Changing a nanobody at the surface of a sponge death domain protein

The surface covered here is mostly helical, with a flexible stretch at the start of the target's chain lying along one edge. It mixes greasy side chains with tyrosine, histidine and arginine, so a binder meets both oily patches and charge. The target is the death domain-containing protein from the sponge Amphimedon queenslandica; death domains are helical bundles that commonly mediate contacts between proteins. The binder is a nanobody, a single antibody domain that reaches its target mainly through three loops, CDR1 to CDR3. All structures and outcomes below are computed, and none has been tested by experiment.

Target sequence: MAATHSNGSELTIQDLALVETVLKEAMFGPVSWEQLGLALGIYITTLNVIEKEKGDSTDYLRKTLQQWLNKVDKVKDTRWPTLIKAVRSTGDNAAADRMPNAIKKHRKGIRIYIDRICQKNE
Starting nanobody: QVQLQESGGGLVQAGGSLRLSCAASGNTFLFLNVGWYRQAPGKEREFVAAILFFGIILYADSVKGRFTISRDNAKNTVYLQMNSLKPEDTAVYYCASNFEEYWGQGTQVTVSS

Structure prediction before any mutation:
Amino acid sequence: MAATHSNGSELTIQDLALVETVLKEAMFGPVSWEQLGLALGIYITTLNVIEKEKGDSTDYLRKTLQQWLNKVDKVKDTRWPTLIKAVRSTGDNAAADRMPNAIKKHRKGIRIYIDRICQKNE
Amino acid sequence: QVQLQESGGGLVQAGGSLRLSCAASGNTFLFLNVGWYRQAPGKEREFVAAILFFGIILYADSVKGRFTISRDNAKNTVYLQMNSLKPEDTAVYYCASNFEEYWGQGTQVTVSS
């Protein structure tokens, strides 16, 4: 049984749920969604439109991450180091520090699962 | 903490197609690593396909090329498109999430010759 990996080193809109999960596990505060968006290269005018929509800070964070993953405005790339650096720039150094381990944990869990599923086939 | 609901099963003639759905509610952060499994009467449950973090997709050799797993994040739903169905694909199909921690109730697929 062979695994099929995504082609890119960059995250896409299909990775939105993973990105949200990593940020939640790192304990990043959604209230910093606007500062995060600015650090990722999203225009303040785009973020102002998001803020006017119905929702809370978690909804605004999700919409900001959608804009990032779709590479709108001045977004340069959608890689994990870029997101970690942006989280750090919001002042949440603790969340930024926790993100590499959260990502590593998810990679390890997947590796264990793949090994178990493929083990039956010798 | 997450509830899974399969749908889309039914009776189909050999060579036909069905699309199964697995919809999640509750804590959808537990719906990121999702697999499909199947169990025919008198047989052990077997792995069919999985869609995991980092864009990883797996298929059992018996379904590779005929089945396609995909995800719609907006609907919190994972799909299994089953083409070129054979009588040996007859089984109850289950989705499971957080690898194999949470399970749906299953949906019957019956493929007649």

Numbering runs sequentially along each chain. In the starting model, the binder's CDR2 lies at the centre: its Leu52, Phe53 and Phe54 pack around the target's Leu18, His106, Ile110 and Tyr113. Phe99 in CDR3 covers the target's Gly109, Ile110 and Tyr113, and Leu32 in CDR1 meets the target's Ala17 and Thr21. Each mutant is compared with the template, the best design so far, and replaces it only if its predicted binding is stronger. Where a mutant has no reliable modelled pose, its new contacts are unknown, and only the old ones can guide the explanation.

The first mutant is F54Y/I56H/I57T, all in CDR2. Computed binding goes down sharply, with no reliable pose. In the template, Phe54 packs on the target's Leu18, Ile103, His106, Arg107 and Ile110, Ile56 packs on His5 and Ile114, and the backbone of Ile57 hydrogen-bonds with the backbone of Thr4. All three substitutions add polarity, which probably suits the greasy part of this surface poorly, though the three effects cannot be separated.

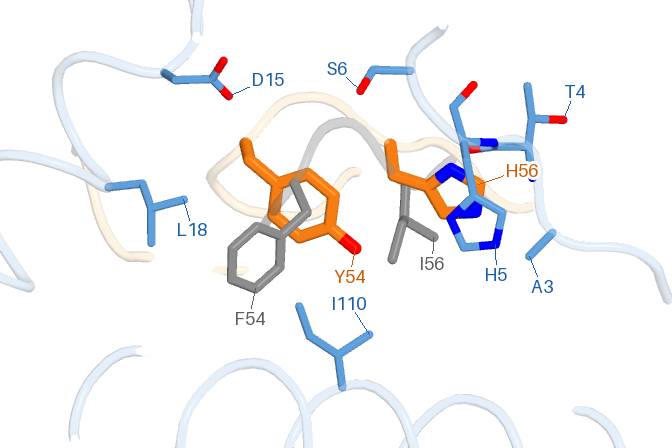
Close-up of F54Y and I56H, with the old side chains in gray, the new ones in orange and target residues including His5, Leu18 and Ile110 in blue. In every panel, a dashed line is a polar contact in that particular model; some don't hold up in repeat predictions, and the text doesn't count them.

Next comes I57V/L58D. Predicted binding is far weaker, and the pose is lost. Leu58 packs on the target's Ala3 and Ile114, while Ile57 contributes its backbone bond to Thr4. Valine is a mild change, so the likelier problem is aspartate, which puts a negative charge where leucine had greasy contacts.

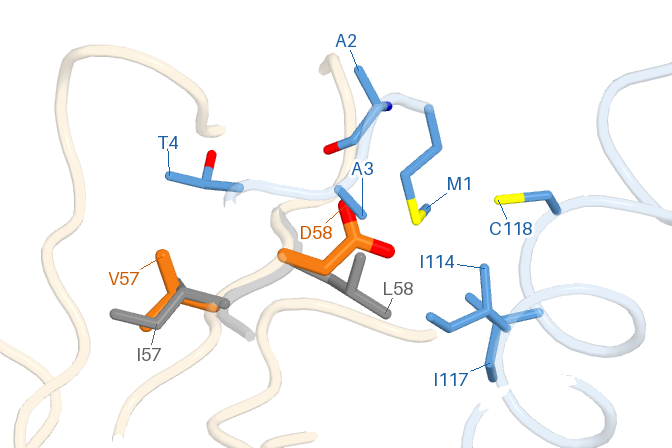
Close-up of L58D and I57V laid onto the earlier pose, with target residues Ala3, Thr4 and Ile114 among those drawn.

The mutant F29M/L58Y/F99W changes all three CDRs. Its computed binding drops steeply, again without a dependable pose. Phe29 packs on the target's Glu20, Thr21 and Lys24, Leu58 on Ala3 and Ile114, and Phe99 on Gly109, Ile110 and Tyr113. Tyrosine and tryptophan are larger than the residues they replace, so crowding is a plausible cause at positions 58 and 99.

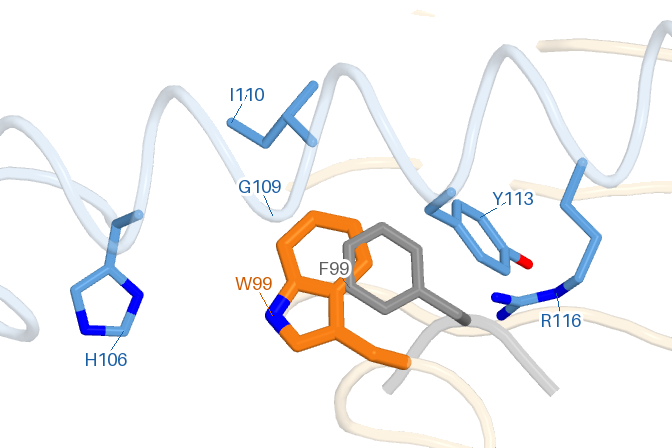
Close-up of F99W, with target residues Gly109, Ile110 and Tyr113 among those drawn.

A50F/Y59I follows. Predicted binding is much weaker, and no trustworthy pose emerges. Ala50 packs on the target's Tyr113, and Tyr59 only grazes Met1. Phenylalanine is far bulkier than alanine, so it may not fit in the space beside Tyr113.

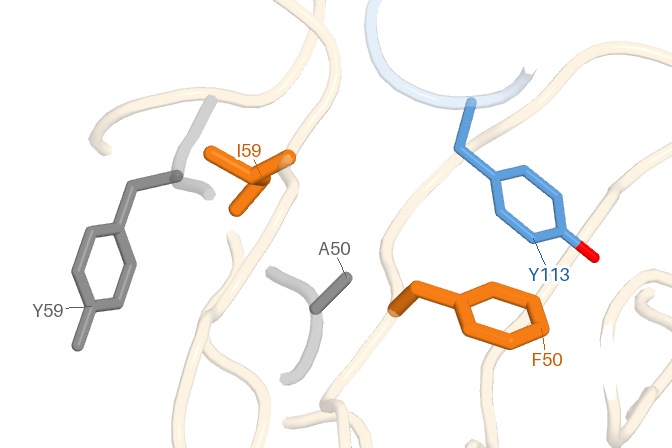
Close-up of Y59I and A50F, with target residue Tyr113 drawn.

In L52P/F53L/E100D, two substitutions fall in CDR2 and one in CDR3. Computed binding goes down by a large margin, and the pose becomes unreliable. Leu52 packs on the target's Ile110, Tyr113 and Ile114, and Phe53 on Leu18, His106 and Ile110. Glu100 packs on Tyr113 and forms a salt bridge with Arg116. Proline restricts the backbone and may disturb the loop; aspartate keeps the negative charge but is shorter.

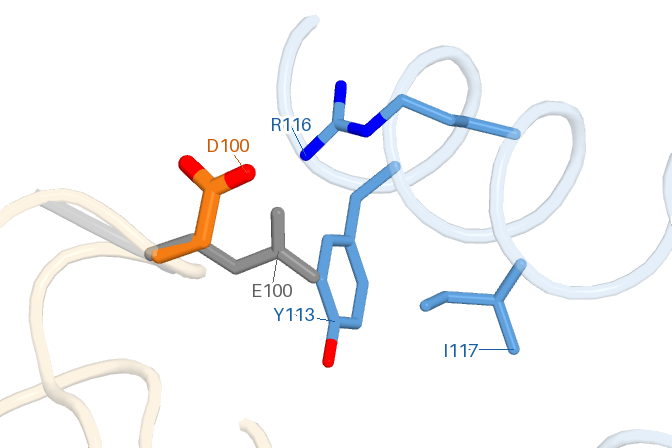
Close-up of E100D laid onto the earlier pose, with target residues Tyr113, Arg116 and Ile117 drawn.

The mutant G35V/I57N pairs a CDR1 position with a CDR2 position. Predicted binding falls heavily, and the pose is not credible. Gly35 makes only slight contact with the target's Tyr113, and Ile57 holds its backbone bond to Thr4. Valine adds bulk where glycine has no side chain, while asparagine trades a greasy side chain for a polar one; either could be to blame.

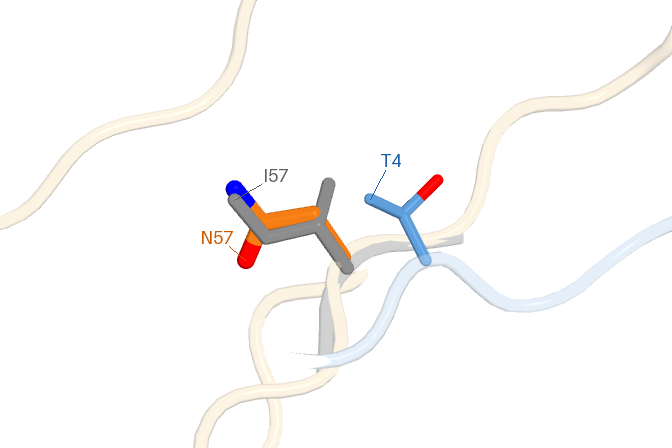
Close-up of I57N laid onto the earlier pose, with target residue Thr4 drawn.

I57T/F99L is tried on the same template. The result is a large loss in computed binding and no firm pose. Phe99 packs on the target's Gly109, Ile110 and Tyr113, and leucine is greasy too but lacks the flat aromatic ring. That loss may matter, although I57T is present as well.

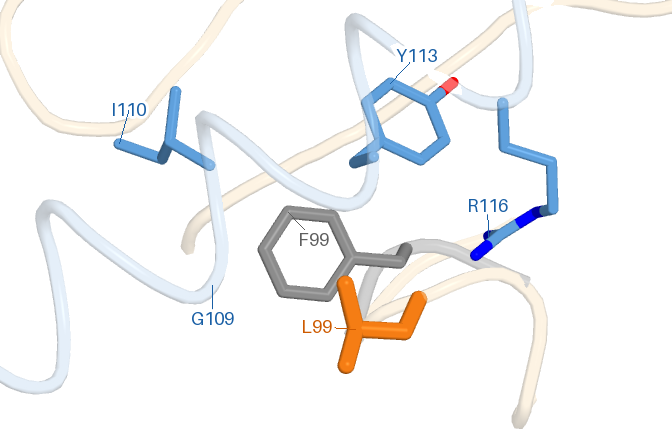
Close-up of F99L laid onto the earlier pose, with target residues Gly109, Ile110, Tyr113 and Arg116 drawn.

Two neighbours change in L52Y/F53H. Predicted binding is far weaker, and the pose cannot be trusted. Leu52 sits against the target's Ile110, Tyr113 and Ile114, and Phe53 against Leu18, His106 and Ile110. Both replacements are more polar, a probable handicap beside leucine and isoleucine.

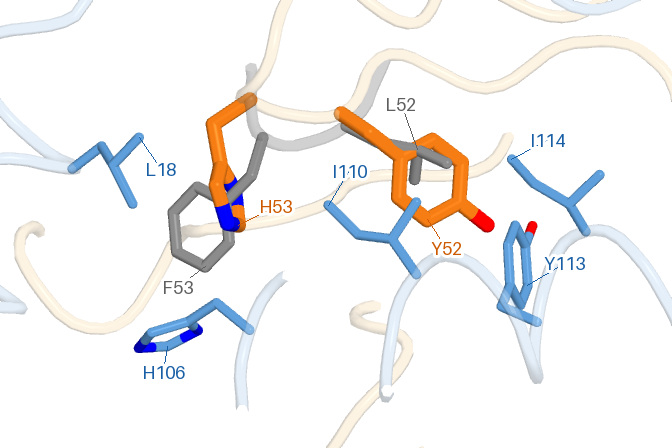
Close-up of F53H and L52Y laid onto the earlier pose, with target residues Leu18, His106, Ile110, Tyr113 and Ile114 drawn.

F29H/N33Y places both substitutions in CDR1. Computed binding goes up, and both enter the template. His29 touches the target's Thr21 and Lys24 only lightly, where Phe29 had packed on them and on Glu20. Asn33 had just brushed Ile110; Tyr33 packs on His106 and Ile110 and hydrogen-bonds to His106. Phe53 gives up those same two residues and packs on Asp15 and Ala17 instead, while Leu58 loses Ala3. Tyrosine's new contacts may explain the gain, but F29H is not tested apart from it.

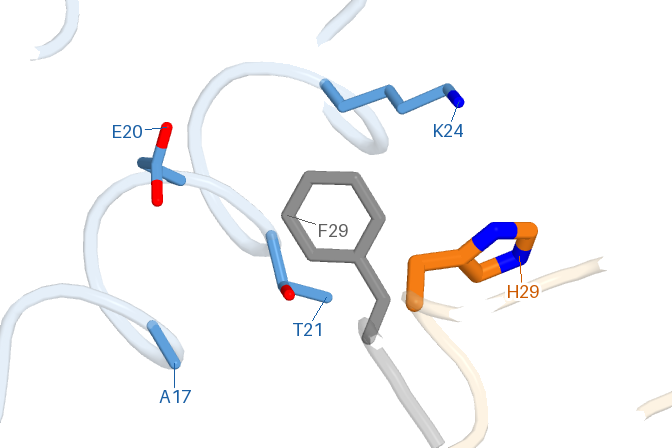
Close-up of F29H, with target residues Ala17, Glu20, Thr21 and Lys24 drawn.

On this new template, the next mutant is L32R/L52P/F54Y. Predicted binding is much weaker, and the pose is lost. Leu32 packs on the target's Ala17 and Thr21, and Leu52 on Tyr113 and Ile114. Phe54 now packs on His5, Leu11, Leu18 and Ile110, and its backbone hydrogen-bonds to Asp15. Arginine brings charge to a spot where leucine packs on alanine, a likely penalty, but proline and tyrosine could each contribute.

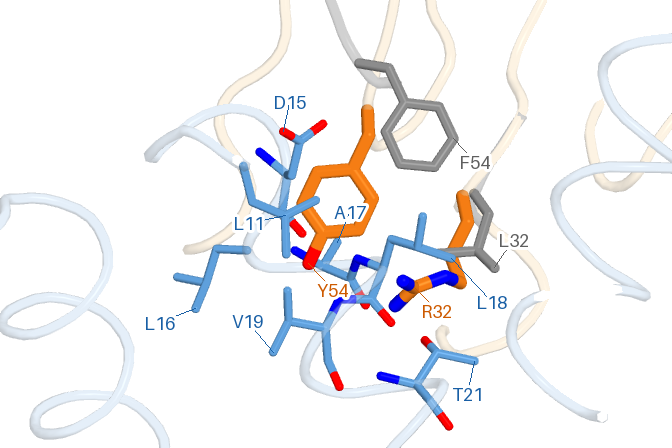
Close-up of F54Y and L32R laid onto the earlier pose, with target residues Asp15, Ala17, Leu18 and Thr21 among those drawn.

L52F/L58A/E100K comes next. Computed binding drops far below the template's, with no reliable placement. In this template Leu52 packs on the target's Tyr113 and Ile114, Leu58 on Met1, and Glu100 keeps its salt bridge with Arg116. Lysine reverses the charge facing Arg116, so attraction probably turns to repulsion.

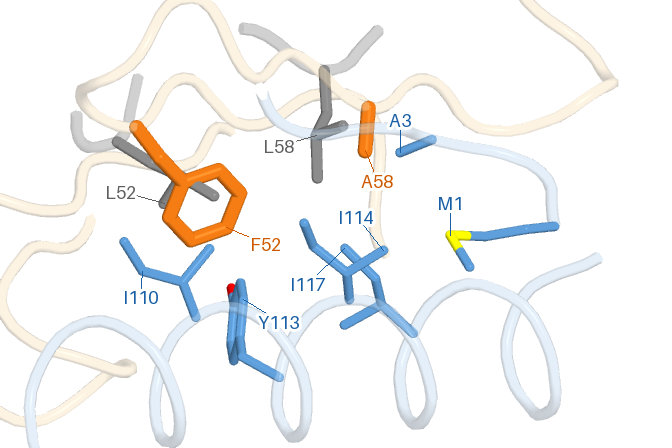
Close-up of L52F and L58A, with target residues Met1, Tyr113 and Ile114 among those drawn.

The mutant Y33N/F53S/G55N returns position 33 to its starting residue and changes two CDR2 positions. Predicted binding is stronger, and all three substitutions join the template. Asn33 merely grazes the target's Ile110, giving up the bond to His106. Ser53 keeps Leu18 but loses Asp15 and Ala17. Asn55 hydrogen-bonds to Asp15, which Gly55 scarcely met. Nearby, Leu52 regains Ile110, Leu58 regains Ala3, and Phe54 gains His106 while losing Leu11 and its backbone bond to Asp15. A polar side chain facing Asp15 is a reasonable explanation, but the three substitutions are not separated.

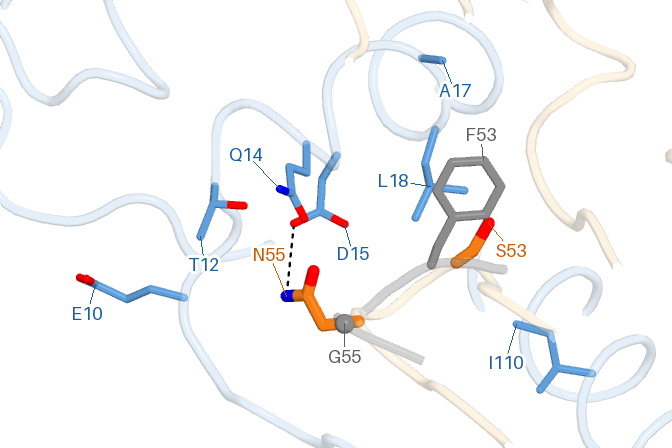
Close-up of F53S and G55N, with target residues Asp15, Ala17, Leu18 and Ile110 among those drawn.

L52I/F99L is built on the updated template. Computed binding goes down greatly, and the pose fails. Leu52 again packs on the target's Ile110, Tyr113 and Ile114, and Phe99 on Gly109, Ile110 and Tyr113. Isoleucine is as greasy as leucine but branches differently, so shape may matter at 52, as the missing ring may at 99.

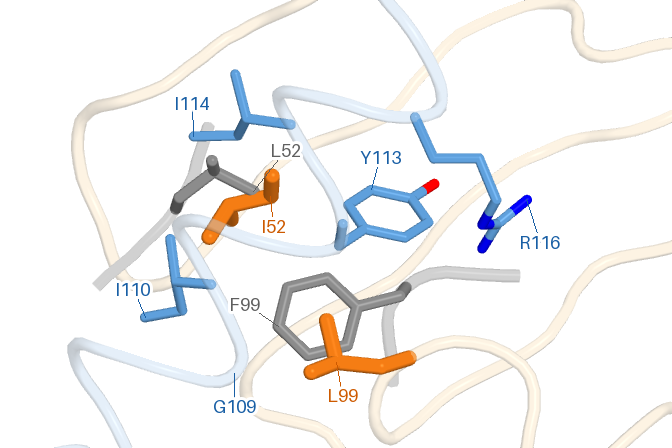
Close-up of F99L and L52I, with target residues Gly109, Ile110, Tyr113, Ile114 and Arg116 drawn.

N55V/F99R alters one position in CDR2 and one in CDR3. Predicted binding is far weaker, with no dependable pose. Valine's side chain cannot form the hydrogen bond Asn55 makes to the target's Asp15, and arginine swaps an aromatic ring for a charged chain beside Ile110 and Tyr113. Either loss could be enough.

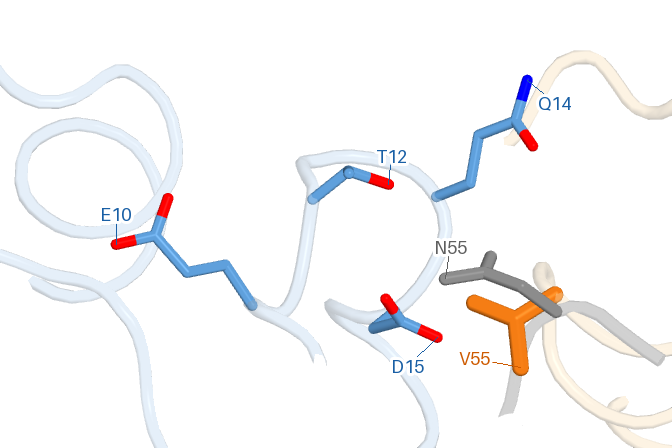
Close-up of N55V laid onto the earlier pose, with target residues Glu10, Thr12, Gln14 and Asp15 drawn.

Then comes S53R/Y59K/F99G. Computed binding falls a long way, and the pose is unreliable. Ser53 packs on the target's Leu18, Tyr59 barely reaches Met1, and Phe99 holds its usual three residues. Glycine removes the whole aromatic side chain, a probable cause, though two added positive charges may also hurt.

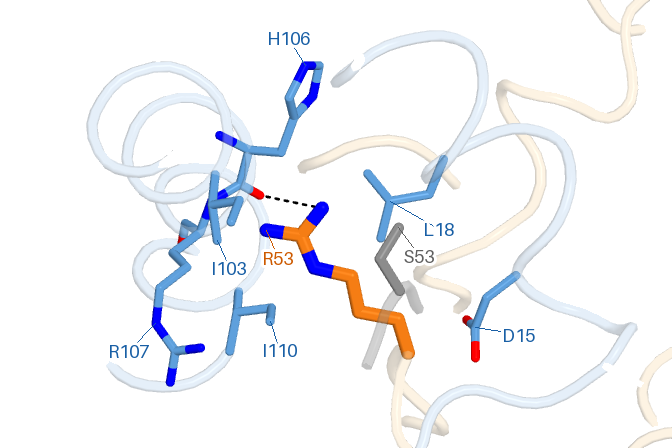
Close-up of S53R, with target residues Asp15, Leu18, His106 and Ile110 among those drawn.

L52W/I56V enlarges one CDR2 side chain and trims another. Predicted binding is much weaker, yet here the new contacts can be read. Trp52 keeps the target's Ile110, Tyr113 and Ile114 and adds Ile117. Val56 keeps His5, loses Thr4 and gains Ile110 and Ile114. Elsewhere, His29 loses its hydrogen bond to Thr21, Tyr37 loses its bond to Tyr113, and Ala50 no longer packs on Tyr113, while the backbone of Asn73 gains a bond to Arg62. The bulk of tryptophan may force these losses, but the contacts alone do not account for so large a drop.

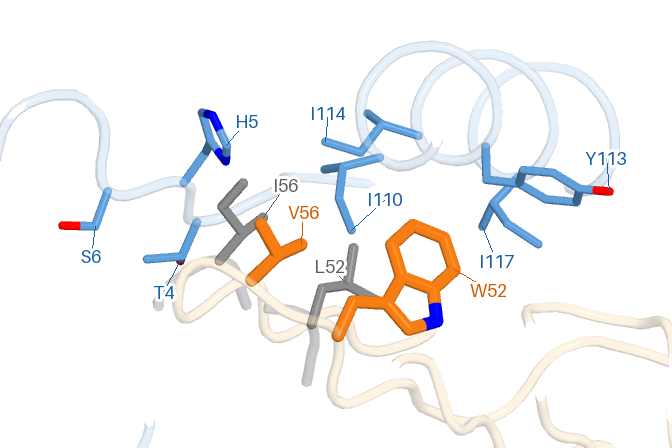
Close-up of L52W and I56V, with target residues Thr4, His5, Tyr113, Ile114 and Ile117 among those drawn.

The best design overall is therefore the template set by Y33N/F53S/G55N. It differs from the start by F29H, F53S and G55N, and its predicted binding is far stronger than the starting design's.

Best design: QVQLQESGGGLVQAGGSLRLSCAASGNTHLFLNVGWYRQAPGKEREFVAAILSFNIILYADSVKGRFTISRDNAKNTVYLQMNSLKPEDTAVYYCASNFEEYWGQGTQVTVSS

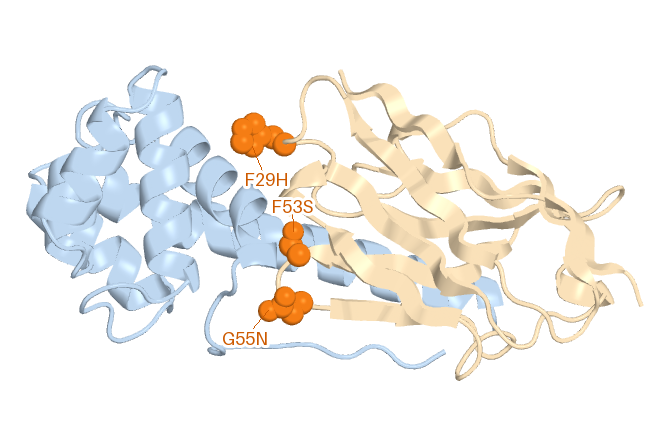
The whole final complex, with the target in pale blue, the binder in pale orange and the side chains that differ from the start as orange spheres.

What does this target want from a binder? The predictions favor a greasy core with polar contacts around it. Phe54 fills the centre, against the target's Leu18, Trp80, Ile103, His106, Arg107 and Ile110, and both mutants with tyrosine there fail. Leu52 looks equally demanding: proline, tyrosine, phenylalanine, isoleucine and tryptophan all appear only in weaker mutants. At position 99, phenylalanine is preferred over tryptophan, leucine, arginine and glycine. Leu32, Ile56 and Leu58 are best kept greasy, and Ala50 small. Every one of these failures includes other substitutions, so each is a strong hint, not proof.

Around the core, polar side chains have a place. In the best model, Asn55 bonds to the target's Asp15, His29 to Thr21, and Tyr37 to Tyr113, while the side chains of Asp61 and Asn73 bond to the target's backbone at Met1 and at Ile13 and Gln14. Serine at 53 is acceptable in the best design, whereas leucine, histidine and arginine there occur only in failures. Position 33 stays open, since tyrosine and asparagine each arrive in a mutant that improves. Keeping Glu100 near Arg116 is prudent, though its value is never isolated. The main things to avoid are charge within the greasy core, extra bulk beside Tyr113, and proline at position 52.